# A nanobody against a four-helix bundle

How do you grip a protein surface that mixes opposite charges with greasy patches? That is the problem posed by our target, a four-helix bundle protein from Planctomycetota. Its site offers acids, arginines and amides on helices, beside a hydrophobic stretch of loop, and any charge a binder covers there needs a partner to replace the water it loses.

The target sequence: MGGKDFEELEVYQVGRRFRRAIYALSRSLPEAERFVLAQQMRRAALSVTNNIAEGHGIYTFKQNIAYLHRSRGGVCELRGDLNACEDEGYASEEQLQPLRAMAVRLTKLIDGYIRYLRARMNDS

The starting nanobody: QVQLQESGGGSVQAGGSLTLSCAASGYTGRILGTGWFRQAPGKENEGVAAIFILDGDTTYADSVKGRFTISRDNAKDTVYLRMNSLKPEDTAIYYCASLIFNRRTLSSRRYWGQGTQVTVSS

In silico complex, binder last:
Amino acid sequence: MGGKDFEELEVYQVGRRFRRAIYALSRSLPEAERFVLAQQMRRAALSVTNNIAEGHGIYTFKQNIAYLHRSRGGVCELRGDLNACEDEGYASEEQLQPLRAMAVRLTKLIDGYIRYLRARMNDS
Amino acid sequence: QVQLQESGGGSVQAGGSLTLSCAASGYTGRILGTGWFRQAPGKENEGVAAIFILDGDTTYADSVKGRFTISRDNAKDTVYLRMNSLKPEDTAIYYCASLIFNRRTLSSRRYWGQGTQVTVSS
């Protein structure tokens, strides 16, 4: 189950696809957003996948769950950034819908994985 | 109400130094990052430097690399821009801006200060 298995986790695979889509959107933002919004989006997206991978490599269920909460928080922040993109007119509904769908799915996968880990903690 | 208060602007001779401050108050939620922007006479608004709260990392426009340093005082919600080796081309109104995420509304918004003038004479 260690770090070499994290690429096989569905939560990581969906997170990786989400990160790639966020990076693509961030490159399309106006030059004025190059500072702060676009770069924050990329850094948050990278953090989502890094926290899933780091938590998976951790020995204890409790520490893994803590990393997954960090990833979940990052997804929530990125959803807010997608709303900012919509409010400013930087992206069409057609562009945003797939990203929002990935964010929702990723949140559900993270929550399901947390529930699984909590159940395993209680079995011990 | 969210307020970003800039300070530290003024006039200096070429080669001089100034430090700008941006203090944030009245916000709900989380500051995700803060940047400095400037607008010179006859030019478009351009990003100068930014610092990101998530990892503390920084970024700079090519024109200021090696001369400007952005930093953050974690305890005071204050961001600084230390400007060394100032040139006449650095003359501009400098604005800070923070991207703030509100968990209740699930939205990020960029808030601006009112600006501070920096004038560099040759």
């Amino acid at each position: 189950m260690g770090g070499k298995d994290f690429e096989e986790l569905e939560v990581y695979q969906v997170g990786r696809r989400f990160r790639r889509a966020i990076y693509a959107l961030s490159r399309s933002l106006p030059e004025a957003e190059r500072f702060v919004l676009a770069q924050q989006m990329r850094r948050a997206a990278l953090s989502v996948t890094n926290n899933i991978a780091e938590g998976h490599g951790i020995y204890t269920f409790k520490q893994n769950i803590a990393y997954l909460h960090r990833s979940r928080g990052g997804v929530c922040e990125l959803r807010g950034d997608l709303n900012a993109c919509e409010d400013e007119g930087y992206a069409s509904e057609e562009q945003l819908q797939p990203l929002r769908a990935m964010a929702v799915r990723l949140t559900k996968l993270i929550d399901g994985y947390i529930r699984y880990l909590r159940a395993r903690m209680n079995d011990s | 109400q969210v307020q970003l208060q800039e300070s530290g602007g003024g006039s200096v001779q070429a080669g001089g130094s100034l430090t700008l401050s941006c203090a944030a108050s009245g916000y709900t939620g989380r500051i995700l990052g803060t940047g400095w922007f400037r607008q010179a006479p006859g030019k478009e608004n351009e990003g100068v430097a930014a610092i990101f709260i998530l990892d503390g990392d920084t970024t700079y426009a090519d024109s200021v690399k090696g001369r400007f340093t952005i930093s953050r005082d974690n305890a005071k919600d204050t961001v600084y821009l230390r400007m060394n080796s100032l040139k006449p081309e650095d003359t501009a109104i400098y604005y800070c801006a923070s991207l703030i995420f509100n968990r209740r509304t699930l939205s990020s918004r960029r808030y601006w200060g009112q600006g501070t003038q920096v004038t560099v004479s040759s």

Everything you will hear, structures and outcomes alike, comes from computation, with no experiment to confirm it. Numbering runs sequentially along each chain and follows no antibody scheme.

At the outset, the binder's CDR1 reaches the target's Gln40 and Glu77. CDR2 covers Phe35, Val36, Gln39, Gln40 and Arg43, while CDR3 stretches from Glu33 across to Asn83. Each trial is built on, and compared with, the best design so far, which I call the template.

Trial 1. We begin with aspartate 55 to serine, leucine 106 to alanine and serine 107 to alanine, and the prediction is strongly unfavorable. In the template, Asp55 of CDR2 pairs with the target's Arg43, and in CDR3, Leu106 makes a backbone hydrogen bond to Asn83 while Ser107 grazes the surface. The variant cannot be placed reliably on the target. The missing charge may matter, but three simultaneous replacements leave the cause open.

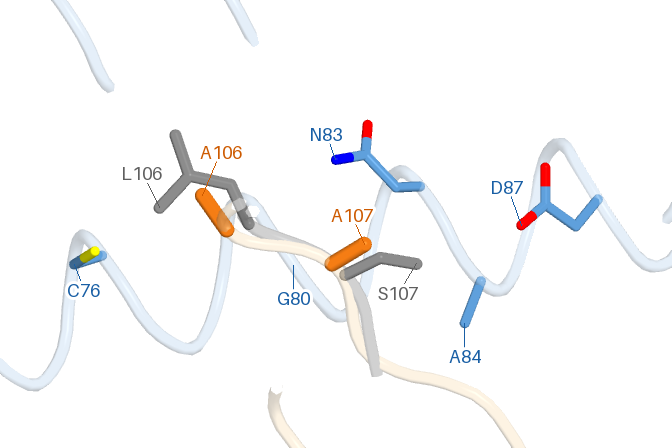
Leucine 106 and serine 107 to alanine near the target's Gly80, Asn83 and Asp87, with old side chains gray, new ones orange and target residues blue. Throughout, dashed lines are the polar contacts of just the one model drawn; a bond that most other predictions lack is treated as absent in the text.

Trial 2. Consider aspartate 57 to asparagine, leucine 99 to phenylalanine and serine 107 to asparagine, which together are predicted to worsen binding. Asn57 still lies against the target's Arg43 but cannot form the salt bridge. Phe99, in CDR3, keeps Val36 and Leu37 and trades Gln40 for Ala84, and Asn107 gains a hydrogen bond to Asn83. Apparently the new contacts do not repay what is disturbed.

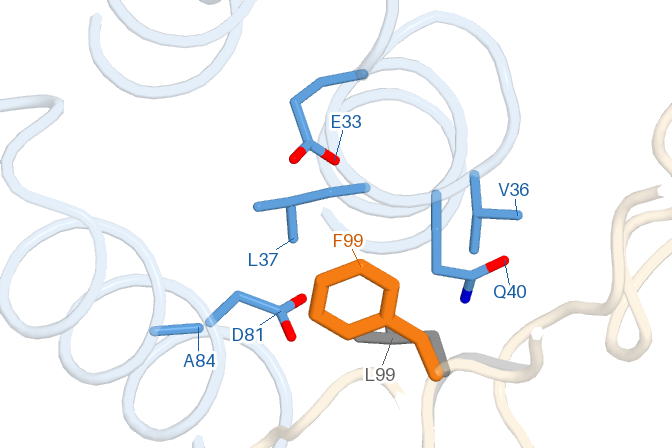
Leucine 99 to phenylalanine among the target's Val36, Leu37, Gln40 and Ala84.

Trial 3. Were the binder to take on leucine 32 to phenylalanine, phenylalanine 101 to leucine and leucine 106 to tryptophan, the expected result would be a large loss of binding. Leu32 of CDR1 normally rests against the target's Gln40 and Glu77, and Phe101 of CDR3 covers Cys76, Glu77 and Gly80. No dependable pose emerges. Crowding by the two new rings is possible, though neither is tested alone.

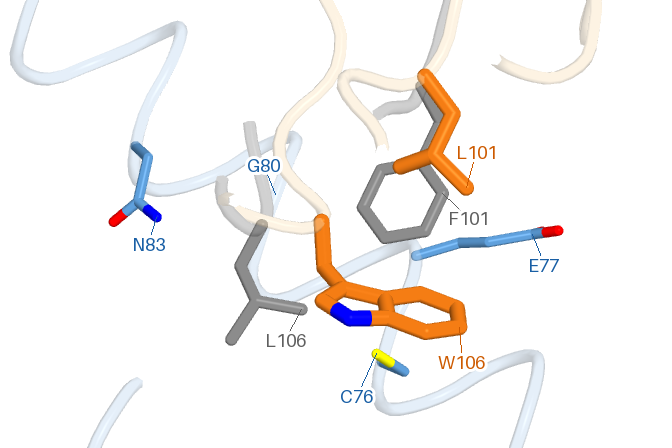
Leucine 106 to tryptophan and phenylalanine 101 to leucine, laid onto the earlier pose near the target's Cys76, Glu77, Gly80 and Asn83.

Trial 4. Next to the template, the serine 107 to alanine variant is predicted to bind worse. The serine only brushes the target's Gly80, Asn83 and Asp87. Alanine brushes Gly80 alone, and the binder's framework residue Phe37 picks up Val36. These contacts hardly explain the loss; perhaps the hydroxyl helps shape CDR3.

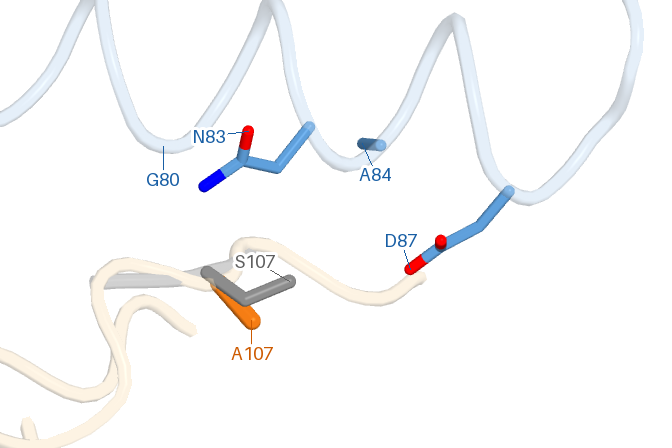
Serine 107 to alanine near the target's Gly80, Asn83 and Asp87.

Trial 5. With leucine 32 to isoleucine, threonine 59 to arginine and leucine 99 to isoleucine, the modelled interaction is heavily disfavored. The two leucines flank the target's Gln40, and Thr59 of CDR2 sits against Phe35 and Gln39. The variant finds no trustworthy position. Isoleucine branches closer to the backbone than leucine, and arginine adds length and charge, so any of the three could spoil the fit.

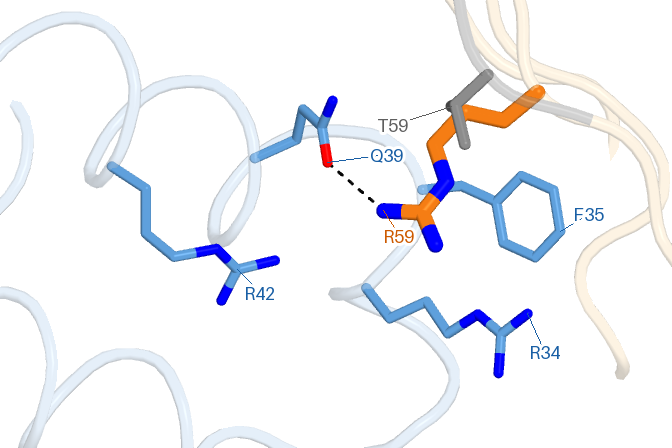
Threonine 59 to arginine near the target's Arg34, Phe35, Gln39 and Arg42.

Trial 6. Now leucine 54 to arginine, in CDR2: the predicted effect is favorable. Leucine simply leans on the target's Arg43. Arginine instead lies along Ser47, hydrogen-bonds to it and forms a salt bridge with Glu77. A long, positive hydrogen-bond donor seems well matched to a hydroxyl and a carboxylate on separate helices. This variant becomes the template.

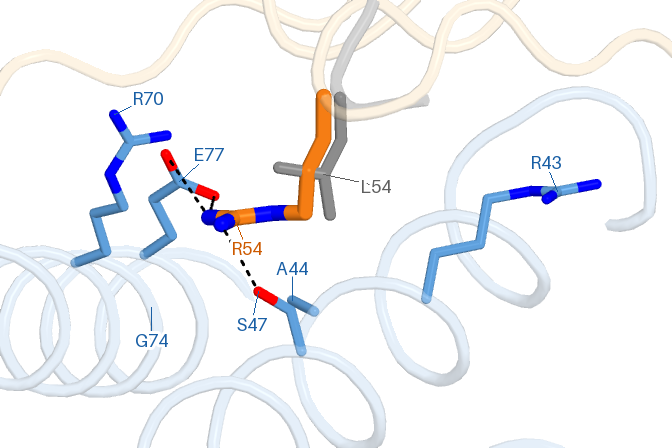
Leucine 54 to arginine among the target's Arg43, Ser47, Arg70 and Glu77.

Trial 7. Consider leucine 106 to glutamine, which tends to weaken the computed binding. The hydrogen bond to the target's Asn83 survives, as a backbone bond can, but the binder's Phe101 loses its contact with Glu77. I infer that the leucine side chain helps arrange this part of CDR3.

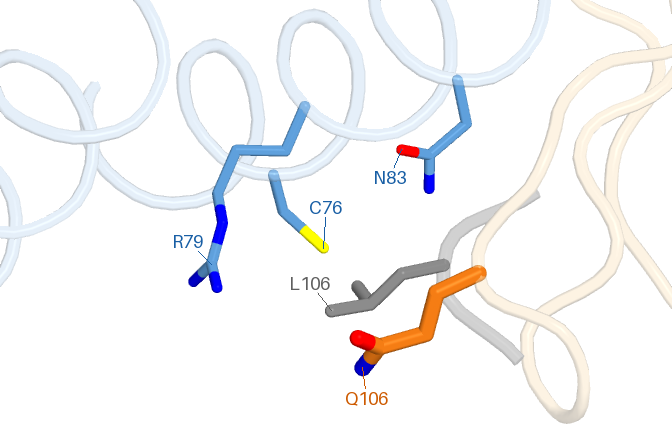
Leucine 106 to glutamine near the target's Cys76, Arg79 and Asn83.

Trial 8. If the binder takes on glycine 33 to isoleucine, arginine 54 to alanine and arginine 110 to tyrosine, we expect a loss of binding. Ile33, in CDR1, now presses on the target's Val36 and Gln39. Tyr110, in CDR3, exchanges a salt bridge with Glu33 for hydrogen bonds to Glu33 and the Leu37 backbone, plus close packing. But Ala54 reaches neither Ser47 nor Glu77, the binder's Leu32 leaves Glu77, and its Phe52 and Leu99 leave Val36. Contacts gained in one place seem to be paid for in others.

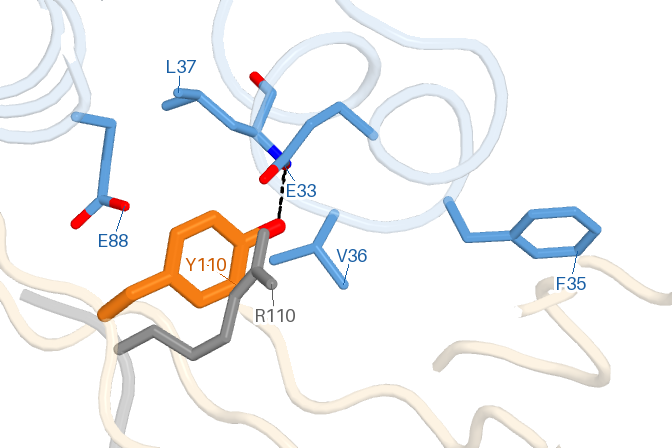
Arginine 110 to tyrosine beside the target's Glu33, Val36 and Leu37.

Trial 9. Against the template, the serine 108 to aspartate variant binds far worse in the prediction. Ser108 of CDR3 makes a backbone-to-backbone hydrogen bond with the target's Gly80 and another hydrogen bond to Asp81. With aspartate, no convincing complex forms. The likely reason is that a small donor has become a negative charge facing another negative charge.

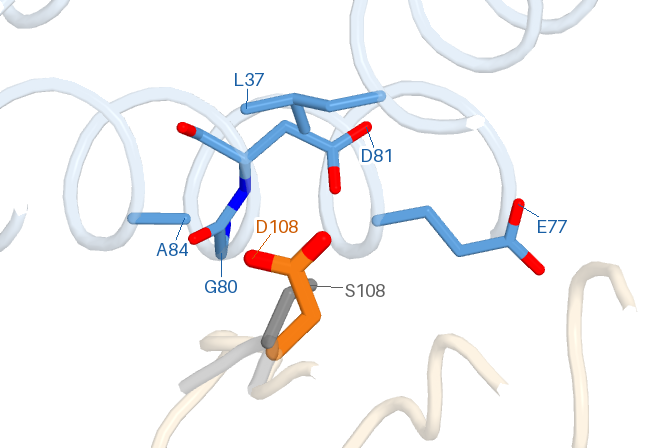
Serine 108 to aspartate, laid onto the earlier pose near the target's Glu77, Gly80 and Asp81.

Trial 10. Under aspartate 57 to glutamine, threonine 59 to tyrosine and leucine 106 to glutamine, interaction is predicted to be disfavored. Gln57 touches the target's Arg43 without the salt bridge, while Tyr59 keeps Phe35 and adds a hydrogen bond to Gln39. Gln106 has no lasting contact, and the binder's Phe101 again slips off Glu77. Since Gln106 is unfavorable by itself, it may account for the result.

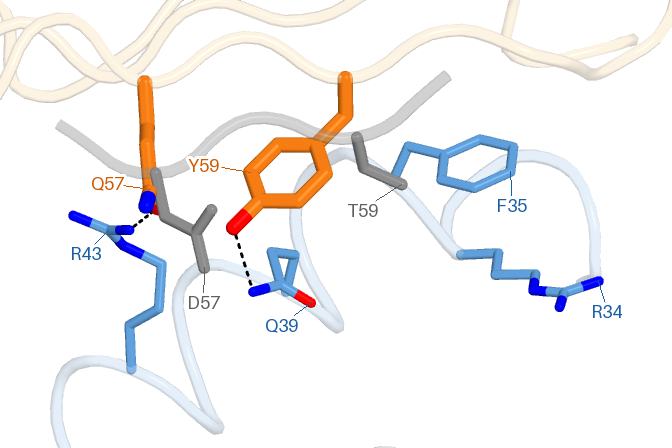
Threonine 59 to tyrosine and aspartate 57 to glutamine near the target's Phe35, Gln39 and Arg43.

Trial 11. Next comes arginine 30 to lysine, in CDR1, with essentially no predicted effect. Both side chains form a salt bridge with the target's Glu77, which suggests that either positive group will serve. The template keeps its arginine.

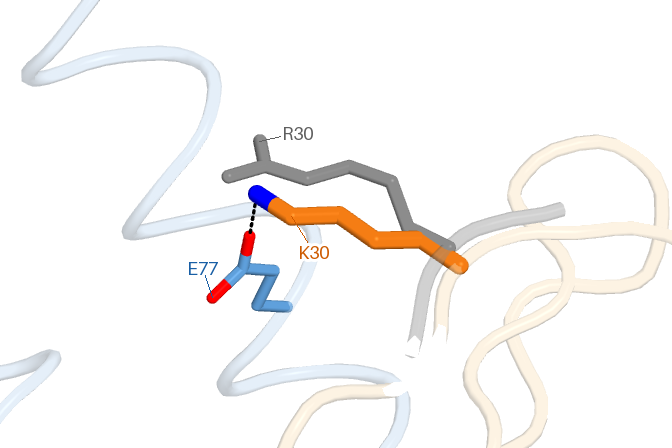
Arginine 30 to lysine beside the target's Glu77.

Trial 12. Take threonine 58 to isoleucine, in CDR2, which is expected to worsen binding. Threonine just skims the target's Arg43, isoleucine makes no consistent contact, and the binder's Thr59 gains a hydrogen bond to Gln39. The contacts offer no clear explanation.

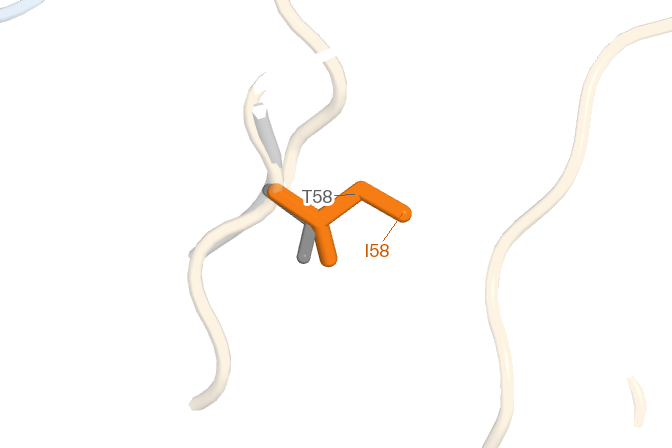
Threonine 58 to isoleucine, with no target residue close enough to be drawn.

Trial 13. Were we to combine arginine 30 to tyrosine, phenylalanine 101 to leucine and leucine 106 to aspartate, the modelled result would be weaker binding. Tyr30 meets the target's Glu77 but has no charge to pair with it. Leu101 keeps Glu77 while giving up Cys76 and Gly80, and Asp106 loses the backbone bond to Asn83. The two lost polar links are plausible causes, though neither is isolated.

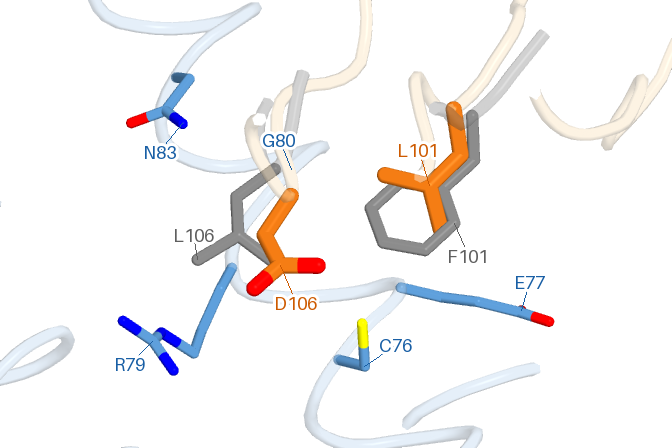
Leucine 106 to aspartate and phenylalanine 101 to leucine near the target's Cys76, Glu77, Gly80 and Asn83.

Trial 14. Compared with the template, a variant with phenylalanine 52 to asparagine, arginine 54 to serine and arginine 110 to isoleucine is predicted to bind worse. The ring of Phe52, in CDR2, spans the target's Val36, Gln39, Gln40 and Arg43, whereas asparagine retains only Arg43. Ser54 loses Ser47 and Glu77, and Ile110 only grazes Glu33 and Leu37. Shortening both CDR2 side chains probably removes too much of the grip.

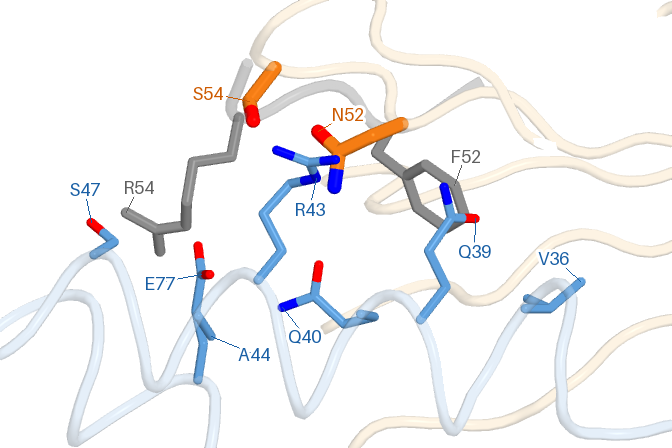
Phenylalanine 52 to asparagine and arginine 54 to serine near the target's Val36, Gln40, Arg43, Ser47 and Glu77.

Trial 15. With leucine 32 to glutamate, the computed interaction is strongly disfavored. The leucine nestles against the target's Gln40 and Glu77, and the glutamate variant settles into no reliable pose. Presumably it costs too much to bury an acid beside Glu77, with Asp81 also nearby.

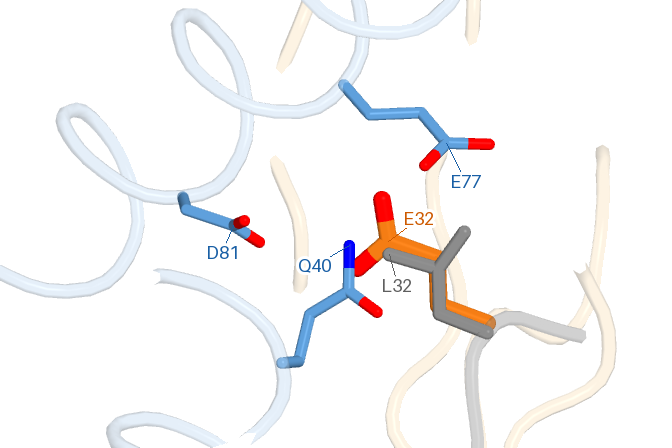
Leucine 32 to glutamate near the target's Gln40, Glu77 and Asp81.

Trial 16. Now glycine 33 to alanine, aspartate 57 to glutamine and phenylalanine 101 to leucine: the prediction is favorable. Ala33 brushes the target's Val36, as glycine does. Gln57 gives up the salt bridge to Arg43, and Leu101 holds only Glu77. Elsewhere, though, Arg54 gains hydrogen bonds to the target's backbone at Arg70 and Gly73, and the binder's Phe37 takes up Val36 as Leu99 releases it. The binder may be seating Arg54 better, but no single replacement can take the credit. All three enter the template.

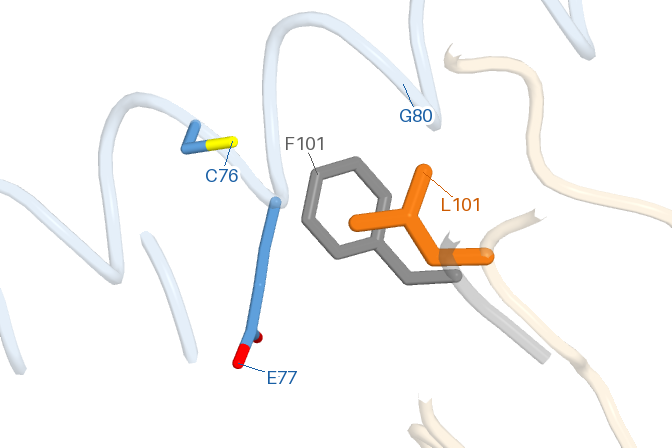
Phenylalanine 101 to leucine beside the target's Cys76, Glu77 and Gly80.

Trial 17. Consider arginine 110 to threonine, which is predicted to improve binding. The salt bridge with the target's Glu33 disappears, leaving only a glancing touch, so the contacts do not explain the gain. An exposed salt bridge may be worth little once we pay to immobilize a flexible arginine. Thr110 joins the template.

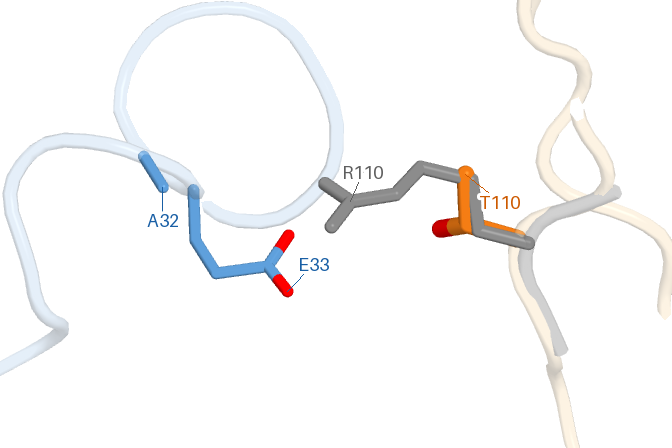
Arginine 110 to threonine near the target's Ala32 and Glu33.

Trial 18. Were the binder to take on arginine 54 to serine alone, the expected result would be a large loss of binding. Here the arginine lies against the target's Ala44, Ser47 and Glu77, hydrogen-bonds to Ser47 and the Arg70 backbone, and pairs with Glu77. Serine sustains none of this, and a new hydrogen bond from the binder's Thr59 to Gln39 does not compensate. Reach and charge both appear to matter, and Arg54 stays.

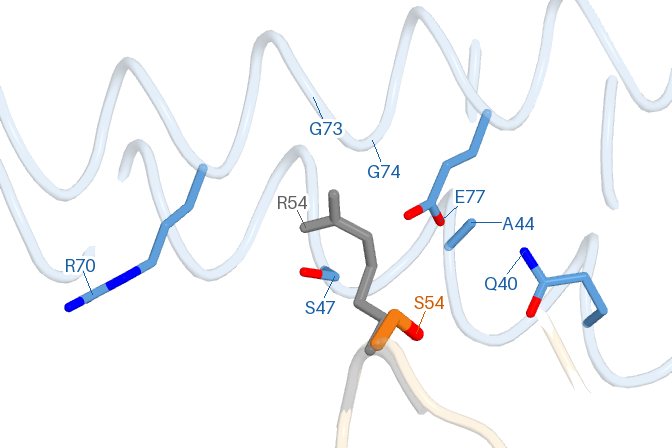
Arginine 54 to serine near the target's Ala44, Ser47, Arg70 and Glu77.

The best design overall is therefore that of trial 17, carrying Ala33, Arg54, Gln57, Leu101 and Thr110. It has a confidently modelled interface and is predicted to bind far better than the starting nanobody.

Its sequence: QVQLQESGGGSVQAGGSLTLSCAASGYTGRILATGWFRQAPGKENEGVAAIFIRDGQTTYADSVKGRFTISRDNAKDTVYLRMNSLKPEDTAIYYCASLILNRRTLSSRTYWGQGTQVTVSS

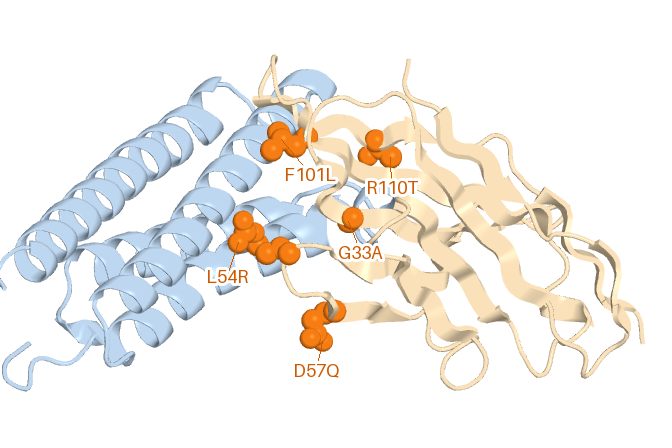
The whole final complex, with the target pale blue, the binder pale orange and the side chains that differ from the start as orange spheres.

So what does this target want? The predictions favor positive charge around its Glu77: arginine at binder position 54, long enough to reach Ser47 and the Arg70 backbone too, and arginine or lysine at 30. They favor leucine at 32 against Gln40 and Glu77, a small hydrogen-bonding serine at 108 facing Asp81, and retaining Leu106, Ser107 and Thr58. The binder's Phe37, Ala50, Phe52 and Leu99 provide nonpolar cover from the target's Phe35 to Gln40, and its Asp55 pairs with Arg43, although none of these is tested alone.

The predictions argue against acids at binder positions 32 and 108, and against a short side chain at 54. Nor do they reward every salt bridge: threonine is preferred to arginine at 110, and a neutral Gln57 is accommodated alongside Ala33 and Leu101. They favor putting charge where it meets several partners at once.